Our target is a haloacid dehalogenase from Pseudomonadota: MNVVFDFGAVLFTWRPVDLMMECFPQHAPTRAEAGHLAHEVFGHAEWQAFDRGTVSMPDVIAQVGRRVGLDATVLGTLVESIGDRLSPMPESVALFHQLVALRAQRAATGGEPVRLYYLSNMPVPYARTLERMNPFLKEFDGGIFSGDELLIKPEPAIYQWLQTCYALEPAKTVFLDDLLPNIQAAQAEGWHGIHFHNAQQATQELQALGLSEISL

Our starting binder is a 125-residue nanobody: DVQLVESGGGLVQAGGSLRLSCAASGFTFSNSFLYWGRQAPGKGREWVSGITDDGSKSAYASSVKGRFTISRDNAKNTLYLQMNNLKPEDTALYYCAKKPGFVFDIDDEDPRRYWGQGTQVTVSS

The predicted pose of the binder on its target:
Amino acid sequence: MNVVFDFGAVLFTWRPVDLMMECFPQHAPTRAEAGHLAHEVFGHAEWQAFDRGTVSMPDVIAQVGRRVGLDATVLGTLVESIGDRLSPMPESVALFHQLVALRAQRAATGGEPVRLYYLSNMPVPYARTLERMNPFLKEFDGGIFSGDELLIKPEPAIYQWLQTCYALEPAKTVFLDDLLPNIQAAQAEGWHGIHFHNAQQATQELQALGLSEISL
Amino acid sequence: DVQLVESGGGLVQAGGSLRLSCAASGFTFSNSFLYWGRQAPGKGREWVSGITDDGSKSAYASSVKGRFTISRDNAKNTLYLQMNNLKPEDTALYYCAKKPGFVFDIDDEDPRRYWGQGTQVTVSS
């Protein structure tokens, strides 16, 4: 079984509403307004281009700032800080370590292999910060950050390229992602999908796919 | 230093063919996955095709699948893109790129350090 992890809101915290309230309290005094502002900052083509690696950090700051009407210095400070704010989620990391242990156990006993991959929409600067700050990422067998490859979820090519890079069998591959469109795109490639809500729910769904040795 | 030098671009009529080359140095070519990207005028960069280190597997963007063929010669440290049945919308600057090293390549934070300067392909109708 190939287990493919998303990062944001799966292995690493991503709380864009809280970030808007912290950095733009005058524009986002309530959670509802912060949710709207988060969508305006992160939910449009400029940020998708930054995720894809086709727009630089200075350019995404300028483009979003002009469109939304945000102070470029404040937005710049916020955008520059995001990589440092992507903290490991303890229960998700515990699930990942359980899978690492299972990989070793099945290799030692000749059981069905377990392999661990990531597939994350992630701008290049944040990908590098995550790699420097999180040594446990060494335990992955491989992965793709969107910004490194000019490819983005849910476009079919990013899933197909991951399959090619690591010889993934679609029917033996499960994708964990908090965004339903990303799961649906993986399922269109013949993968299993787990629409991630929390580590306990994901553990139960992985057990149902034949990874019964794991438990949180 | 990683260096990637593209060649083989030019002016071609719609329906024609070109073969692009990418000469690589400064890294172990046979251990690296590689890809072609392109940038059309007024557009962002687009991933075109990628190939595994031994050349045994490849993937293609849907816009080029069936028309383009990626290949490599590890003895010559050269990546190729055979482009057939070219269309005006294939007009772009074409780059080869090295896929960044997995997880712990912290010496290079920008995938553009692994890109060549590109070769221009212009397809006339």
């Amino acid at each position: 079984m190939n287990v493919v992890f998303d990062f944001g809101a799966v292995l690493f915290t991503w709380r864009p509403v809280d970030l808007m309230m912290e950095c733009f309290p005058q524009h986002a005094p309530t959670r509802a307004e912060a949710g709207h502002l988060a969508h305006e900052v992160f939910g449009h083509a400029e940020w998708q281009a930054f995720d894809r690696g086709t727009v630089s950090m200075p350019d995404v700051i300028a483009q979003v700032g002009r469109r939304v009407g945000l102070d470029a210095t404040v937005l710049g400070t916020l955008v520059e800080s995001i990589g440092d704010r992507l903290s490991p989620m303890p229960e998700s990391v515990a699930l990942f370590h359980q899978l690492v242990a299972l990989r070793a156990q099945r290799a030692a006993t000749g059981g069905e292999p377990v392999r661990l991959y990531y597939l994350s929409n992630m701008p290049v600067p944040y990908a590098r910060t995550l790699e420097r700050m999180n040594p446990f990422l060494k335990e992955f067998d491989g992965g793709i950050f969107s910004g490194d490859e000019l490819l983005i979820k849910p476009e079919p090519a990013i899933y197909q390229w991951l399959q090619t890079c690591y010889a993934l069998e679609p029917a033996k591959t499960v994708f964990l992602d908090d965004l339903l469109p990303n799961i649906q795109a993986a399922q269109a490639e013949g993968w299993h999908g787990i629409h991630f809500h929390n580590a306990q729910q994901a553990t139960q769904e992985l057990q149902a796919l034949g990874l019964s040795e794991i438990s949180l | 230093d990683v260096q990637l030098v593209e060649s083989g671009g030019g002016l071609v009529q719609a329906g024609g063919s070109l073969r692009l080359s990418c000469a690589a140095s400064g890294f172990t070519f046979s251990n690296s996955f590689l890809y072609w990207g392109r940038q059309a005028p007024g557009k962002g960069r687009e991933w075109v095709s990628g190939i595994t280190d031994d050349g045994s597997k490849s993937a293609y963007a849907s816009s080029v699948k069936g028309r383009f063929t990626i290949s490599r010669d590890n003895a010559k440290n050269t990546l190729y893109l055979q482009m057939n049945n070219l269309k005006p919308e294939d007009t772009a600057l074409y780059y080869c790129a090295k896929k960044p090293g997995f997880v712990f390549d912290i010496d290079d934070e920008d995938p553009r350090r692994y890109w060549g300067q590109g070769t221009q392909v212009t397809v006339s109708s």

We number each chain sequentially, without an antibody scheme. Every structure and outcome you will meet is computed rather than measured.

Let's look at the site. A target helix carrying W161, T164 and C165 faces the binder's CDR1 and CDR2. Nearby, the target's acidic E149 pairs with a CDR3 lysine, while its L150 and L151 meet the framework. Binder residues F102, V103 and F104, also in CDR3, cover a patch around target Y118, L137 and F140. Each step starts from the best design so far, which we call the parent.

## Step 1: K57Y

We begin in CDR2, where K57 only grazes target T164 and A167, and make it tyrosine. According to the prediction, the K57Y variant binds far worse than the parent. No reliable pose emerges, so we can only suspect that a rigid ring fits here less easily than a flexible lysine. We keep K57.

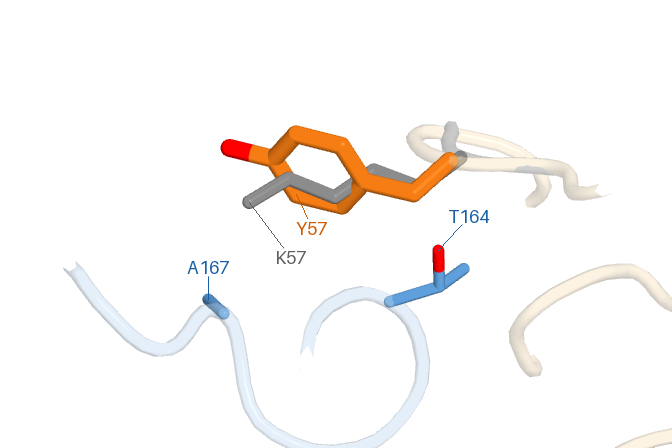
K57Y beside target T164 and A167, with the old side chain gray, the new one orange and target residues blue. Dashes in these pictures mark polar contacts in a single prediction; the text follows the consensus of the predictions, so the two can differ.

## Step 2: D108P and D110E

Next come two CDR3 substitutions. D108 brushes target R128, and D110 has no lasting contact. The binder with D108P and D110E is predicted to outbind the parent, and takes its place.

Neither new residue holds onto the target. However, binder R112 now lies against target R128 and forms a salt bridge with E131, while binder R113 hydrogen-bonds to the backbone of target G147. Perhaps the loop presents its arginines better, though we cannot credit either substitution alone.

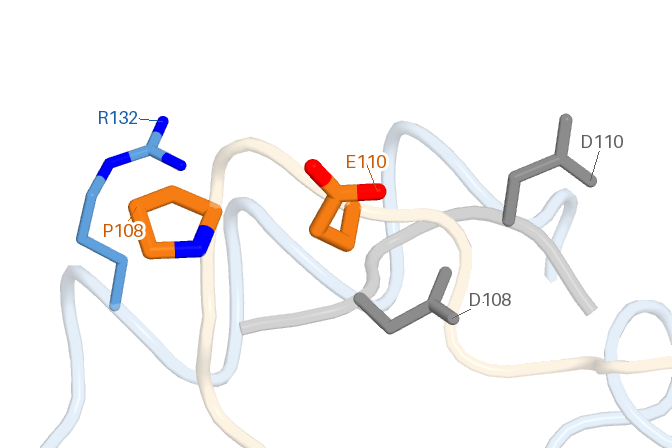
D108P and D110E with target R132, the old binder laid onto the new pose.

## Step 3: K99L

K99, in CDR3, forms a salt bridge with target E149 and rests against W161 and C165. Leucine offers hydrocarbon without the charge. Against the parent, K99L likely loses on predicted binding, by a wide margin. The variant cannot be placed with confidence, plausibly because E149 has lost its partner. The lysine stays.

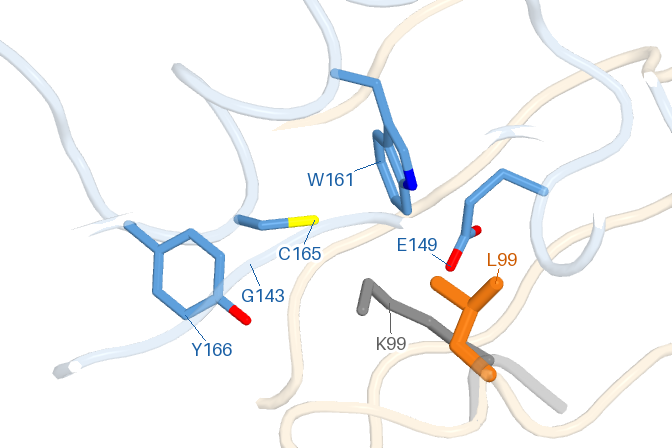
K99L with target G143, E149, W161, C165 and Y166.

## Step 4: K99R

Now the same lysine, paired with target E149, becomes arginine. It seems from the prediction that the K99R variant binds more strongly than the parent. R99 preserves the salt bridge and packing, and adds hydrogen bonds to target Y166 and the G143 backbone. Its broad guanidinium group probably reaches more partners than a single amine can. We carry it forward.

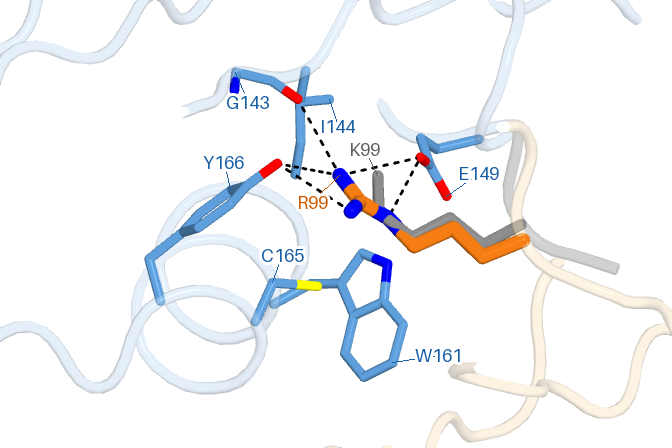
K99R among target G143, I144, E149, W161, C165 and Y166.

## Step 5: R112N

In this parent, CDR3's R112 has no persistent target contact, and we change it to a short, neutral asparagine. The R112N variant is predicted to bind far worse than the parent. N112 makes no steady contact either, and binder R45 picks up target L150, so the contacts do not explain the loss. The pairing with target E131 from step 2 may still matter. We retain R112.

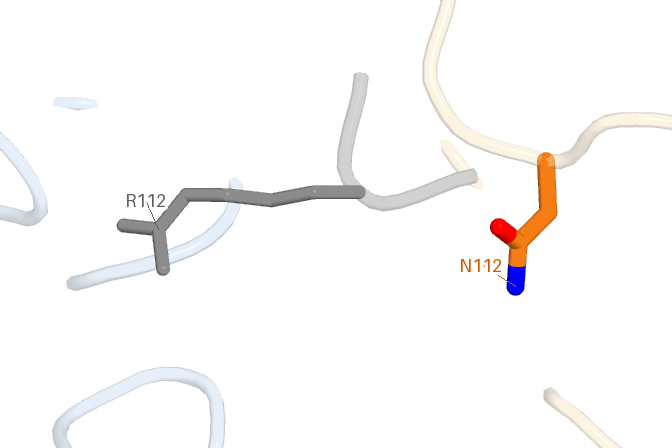
R112N with the old binder laid onto the new pose and no target residue close enough to draw.

## Step 6: F102W and R112M

Binder F102 sits against target Y118, F140, D141 and G142. We enlarge it to tryptophan and also turn the unengaged R112 into methionine. The binder with F102W and R112M is expected to underperform the parent badly, and we drop both. There is no dependable pose to inspect. The bigger ring, the lost charge or both could be responsible.

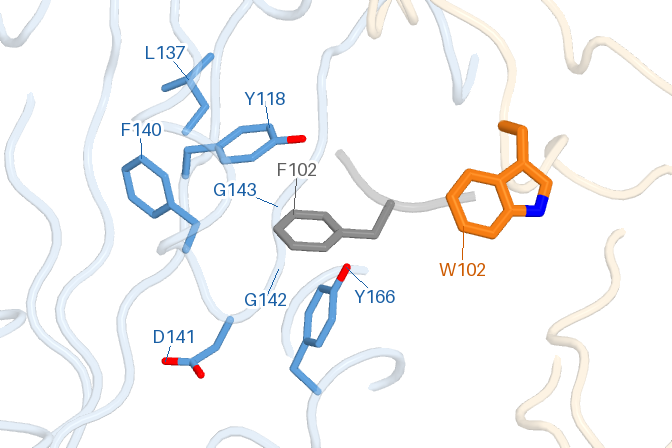
F102W laid onto the earlier design's pose, with target Y118, L137, F140 through G143, and Y166.

## Step 7: K57F

We return to binder K57, still skimming target T164 and A167, with phenylalanine. Against the parent, K57F likely loses heavily on computed binding. F57 just reaches T164, and binder R45 gains contact with target L150. Neither explains the drop, but two aromatic substitutions have now fared poorly, suggesting that rings are unwelcome here. The parent stands.

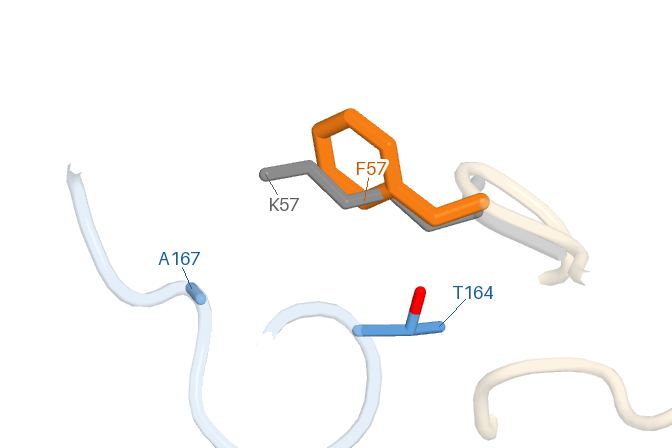
K57F beside target T164 and A167.

## Step 8: E109D

E109, in CDR3, has no regular partner on the target. Aspartate keeps its charge on a shorter side chain. The E109D variant seems, as modelled, to bind about as strongly as the parent.

D109 is likewise unengaged. Binder R45 and A59 gain target L150 and Q160, respectively, while binder R99 loses its bond to Y166 and F102 its contact with target D141. These shifts may cancel out. We keep E109.

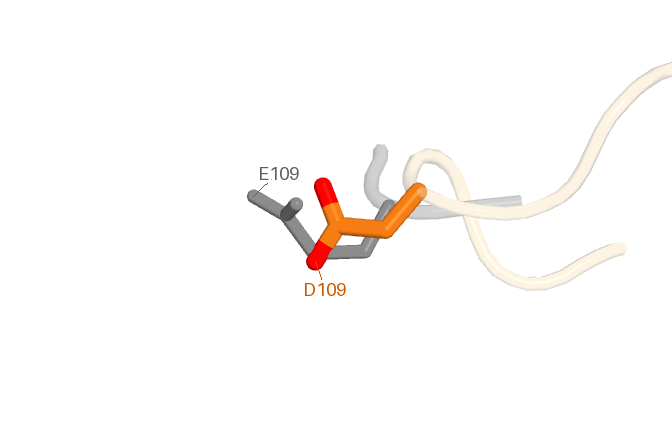
E109D, with no target residue near enough to draw.

## Step 9: S58R

Back in CDR2, S58 lightly touches target T164, and we substitute arginine. According to the prediction, S58R binds worse than the parent. R58 still only brushes T164, and binder F102 loses target D141. The added bulk and charge apparently find no partner, so serine stays.

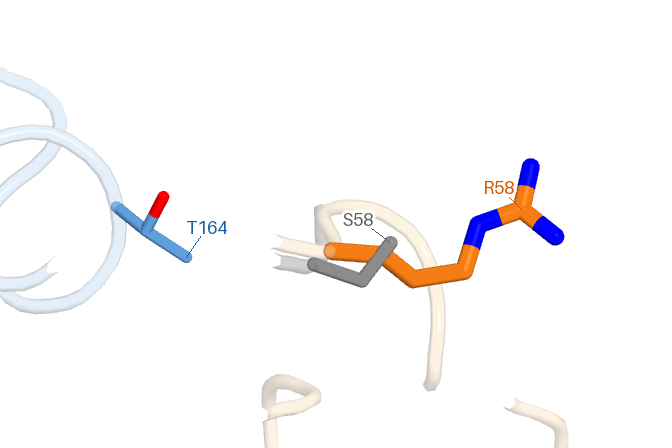
S58R beside target T164.

## Step 10: T52R

T52, also in CDR2, rests on target T164. The binder with T52R is predicted to roughly match the parent.

R52 packs against target T164 and A167 and hydrogen-bonds to the C165 backbone. Binder Y35, R45 and K57 gain packing with target W161, L150 and T164, respectively, while binder F102 loses target F140. Notice that extra contacts need not bring a gain; pinning down a long side chain may offset them. We stay with the parent.

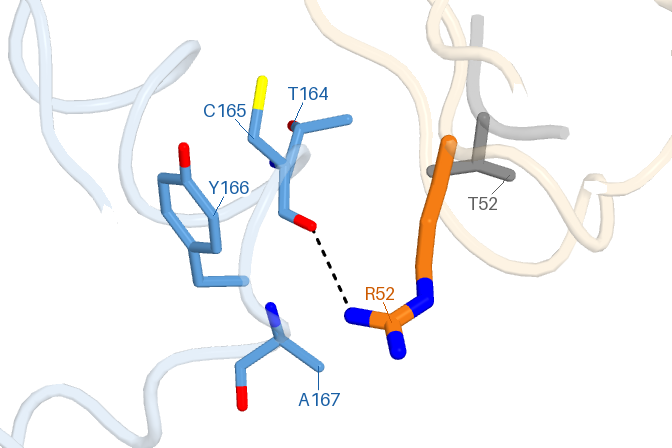
T52R with target T164, C165, Y166 and A167.

## Step 11: T52N

That threonine, lying against target T164, now becomes asparagine. Against the parent, T52N likely wins on predicted binding. N52 keeps the T164 contact, and binder Y35, R45 and K57 make the same gains as in step 10, this time without the loss at target F140. A compact, neutral amide may let its surroundings settle. This is our new parent.

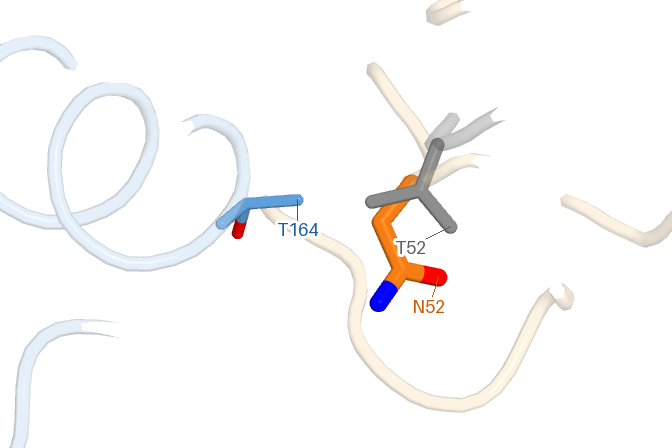
T52N beside target T164.

## Step 12: K57S

Binder K57 now leans on target T164, and we shorten it to serine. It seems that the K57S variant binds about as strongly as the parent in the prediction. S57 touches and hydrogen-bonds to T164, while binder Y35 loses target W161. So the charge looks dispensable, and the aromatics probably suffered from their shape, although they were tried on earlier parents. K57 remains.

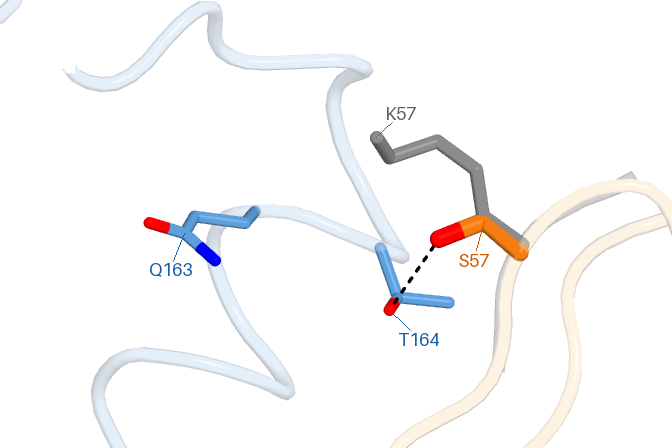
K57S with target Q163 and T164.

## Step 13: A59S

CDR2's A59 nestles against target Q160 and W161. Serine adds a hydroxyl. The prediction has the A59S variant binding worse than the parent.

S59 keeps Q160 and hydrogen-bonds to target T164, but leaves W161. Binder F33 gains target W161 and Y166, and binder Y35 bonds to the backbone of target D148. A methyl against tryptophan may be worth more than these gains, since polar groups must shed water to pair up. We keep alanine.

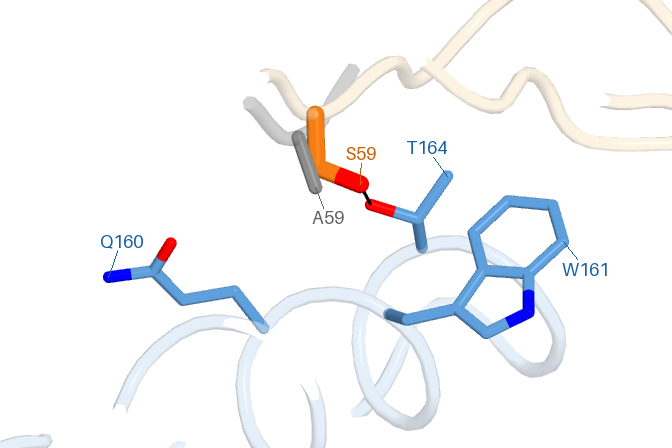
A59S with target Q160, W161 and T164.

## Step 14: F33V

In CDR1, F33 contacts target C165. Valine is smaller, branched and still hydrophobic. The binder with F33V is expected to outbind the parent. V33 touches both W161 and C165 on the target, and binder K57 gains target A167. Removing the ring may let the binder sit more snugly on the helix. We adopt it.

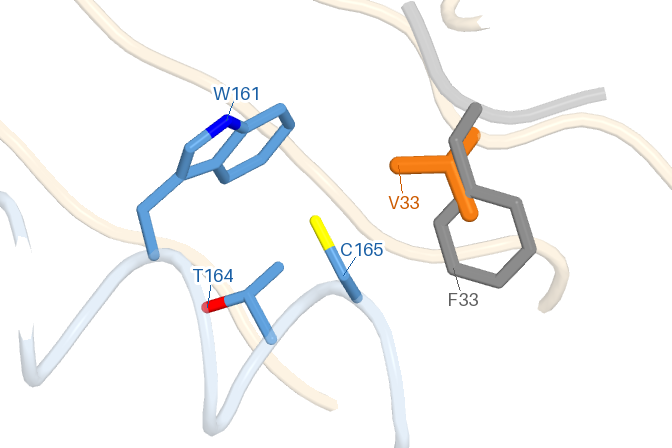
F33V with target W161, T164 and C165.

## Step 15: N52D

Binder N52 sits against target T164. Aspartate has nearly the same shape but a negative charge. Against the parent, N52D likely loses on modelled binding, and by a lot. No trustworthy pose results. Since threonine, asparagine and arginine are all accommodated, the negative charge is the probable cause. Asparagine stays.

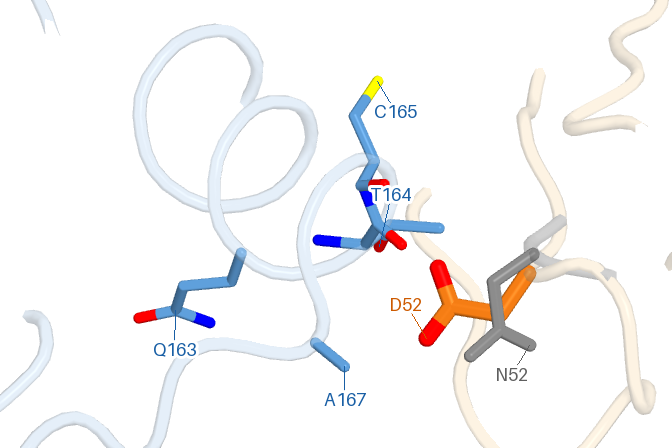
N52D laid onto the earlier design's pose, with target Q163, T164, C165 and A167.

## Step 16: R112I

In the current parent, binder R112 forms a salt bridge with target E131 and lies along R128, despite their like charges. We substitute isoleucine. The R112I variant appears, as computed, to bind far less strongly than the parent. Its placement is uncertain, but isoleucine cannot form that bridge. Together with R112N, this suggests a need for arginine's charge and reach, so we keep it.

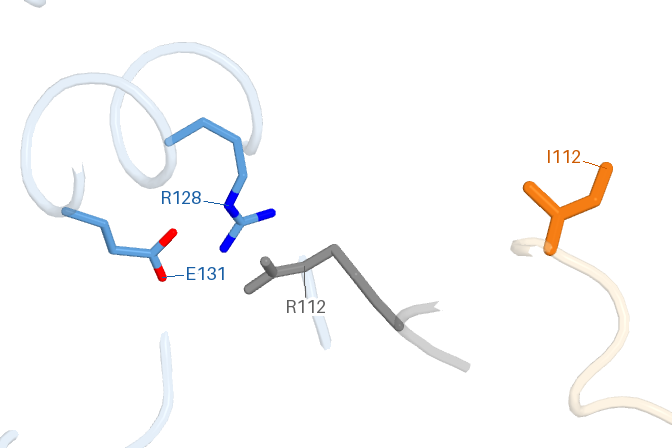
R112I laid onto the earlier design's pose, with target R128 and E131.

## Step 17: R113S

Next door in CDR3, R113 contacts target D148, hydrogen-bonds to its backbone and forms a salt bridge with E149. According to the prediction, the R113S variant binds much as the parent does. S113 holds none of those contacts, but binder R112 gains a salt bridge with target D148, which may compensate. The parent is unchanged.

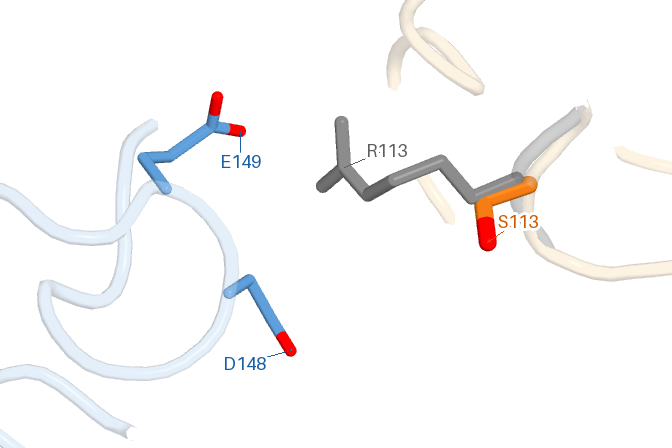
R113S with target D148 and E149.

## What the target wants

The best design carries F33V, T52N, K99R, D108P and D110E. It has a confidently modelled interface and is predicted to bind far better than the start.

Here is its sequence: DVQLVESGGGLVQAGGSLRLSCAASGFTFSNSVLYWGRQAPGKGREWVSGINDDGSKSAYASSVKGRFTISRDNAKNTLYLQMNNLKPEDTALYYCAKRPGFVFDIDPEEPRRYWGQGTQVTVSS

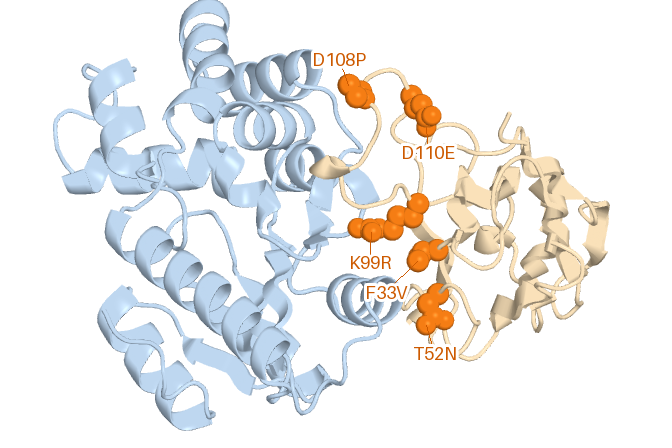
The whole final complex, with the target pale blue, the binder pale orange and side chains that differ from the start as orange spheres.

The predictions favor arginine at binder position 99, tying together target E149, Y166 and G143. They also favor arginine at 112, near target E131, in a loop carrying the P108 and E110 pair. Against the target helix, they prefer compact binder side chains: valine at 33, asparagine at 52 and alanine at 59. Binder Y35, R45, W47 and F102 through F104 supply further packing, though none was tested alone, while positions 109 and 113 tolerate the substitutions tried.

They discourage aromatic rings at binder position 57, negative charge at 52, arginine at 58, a hydroxyl at 59, and removing the positive charge at 99 or 112.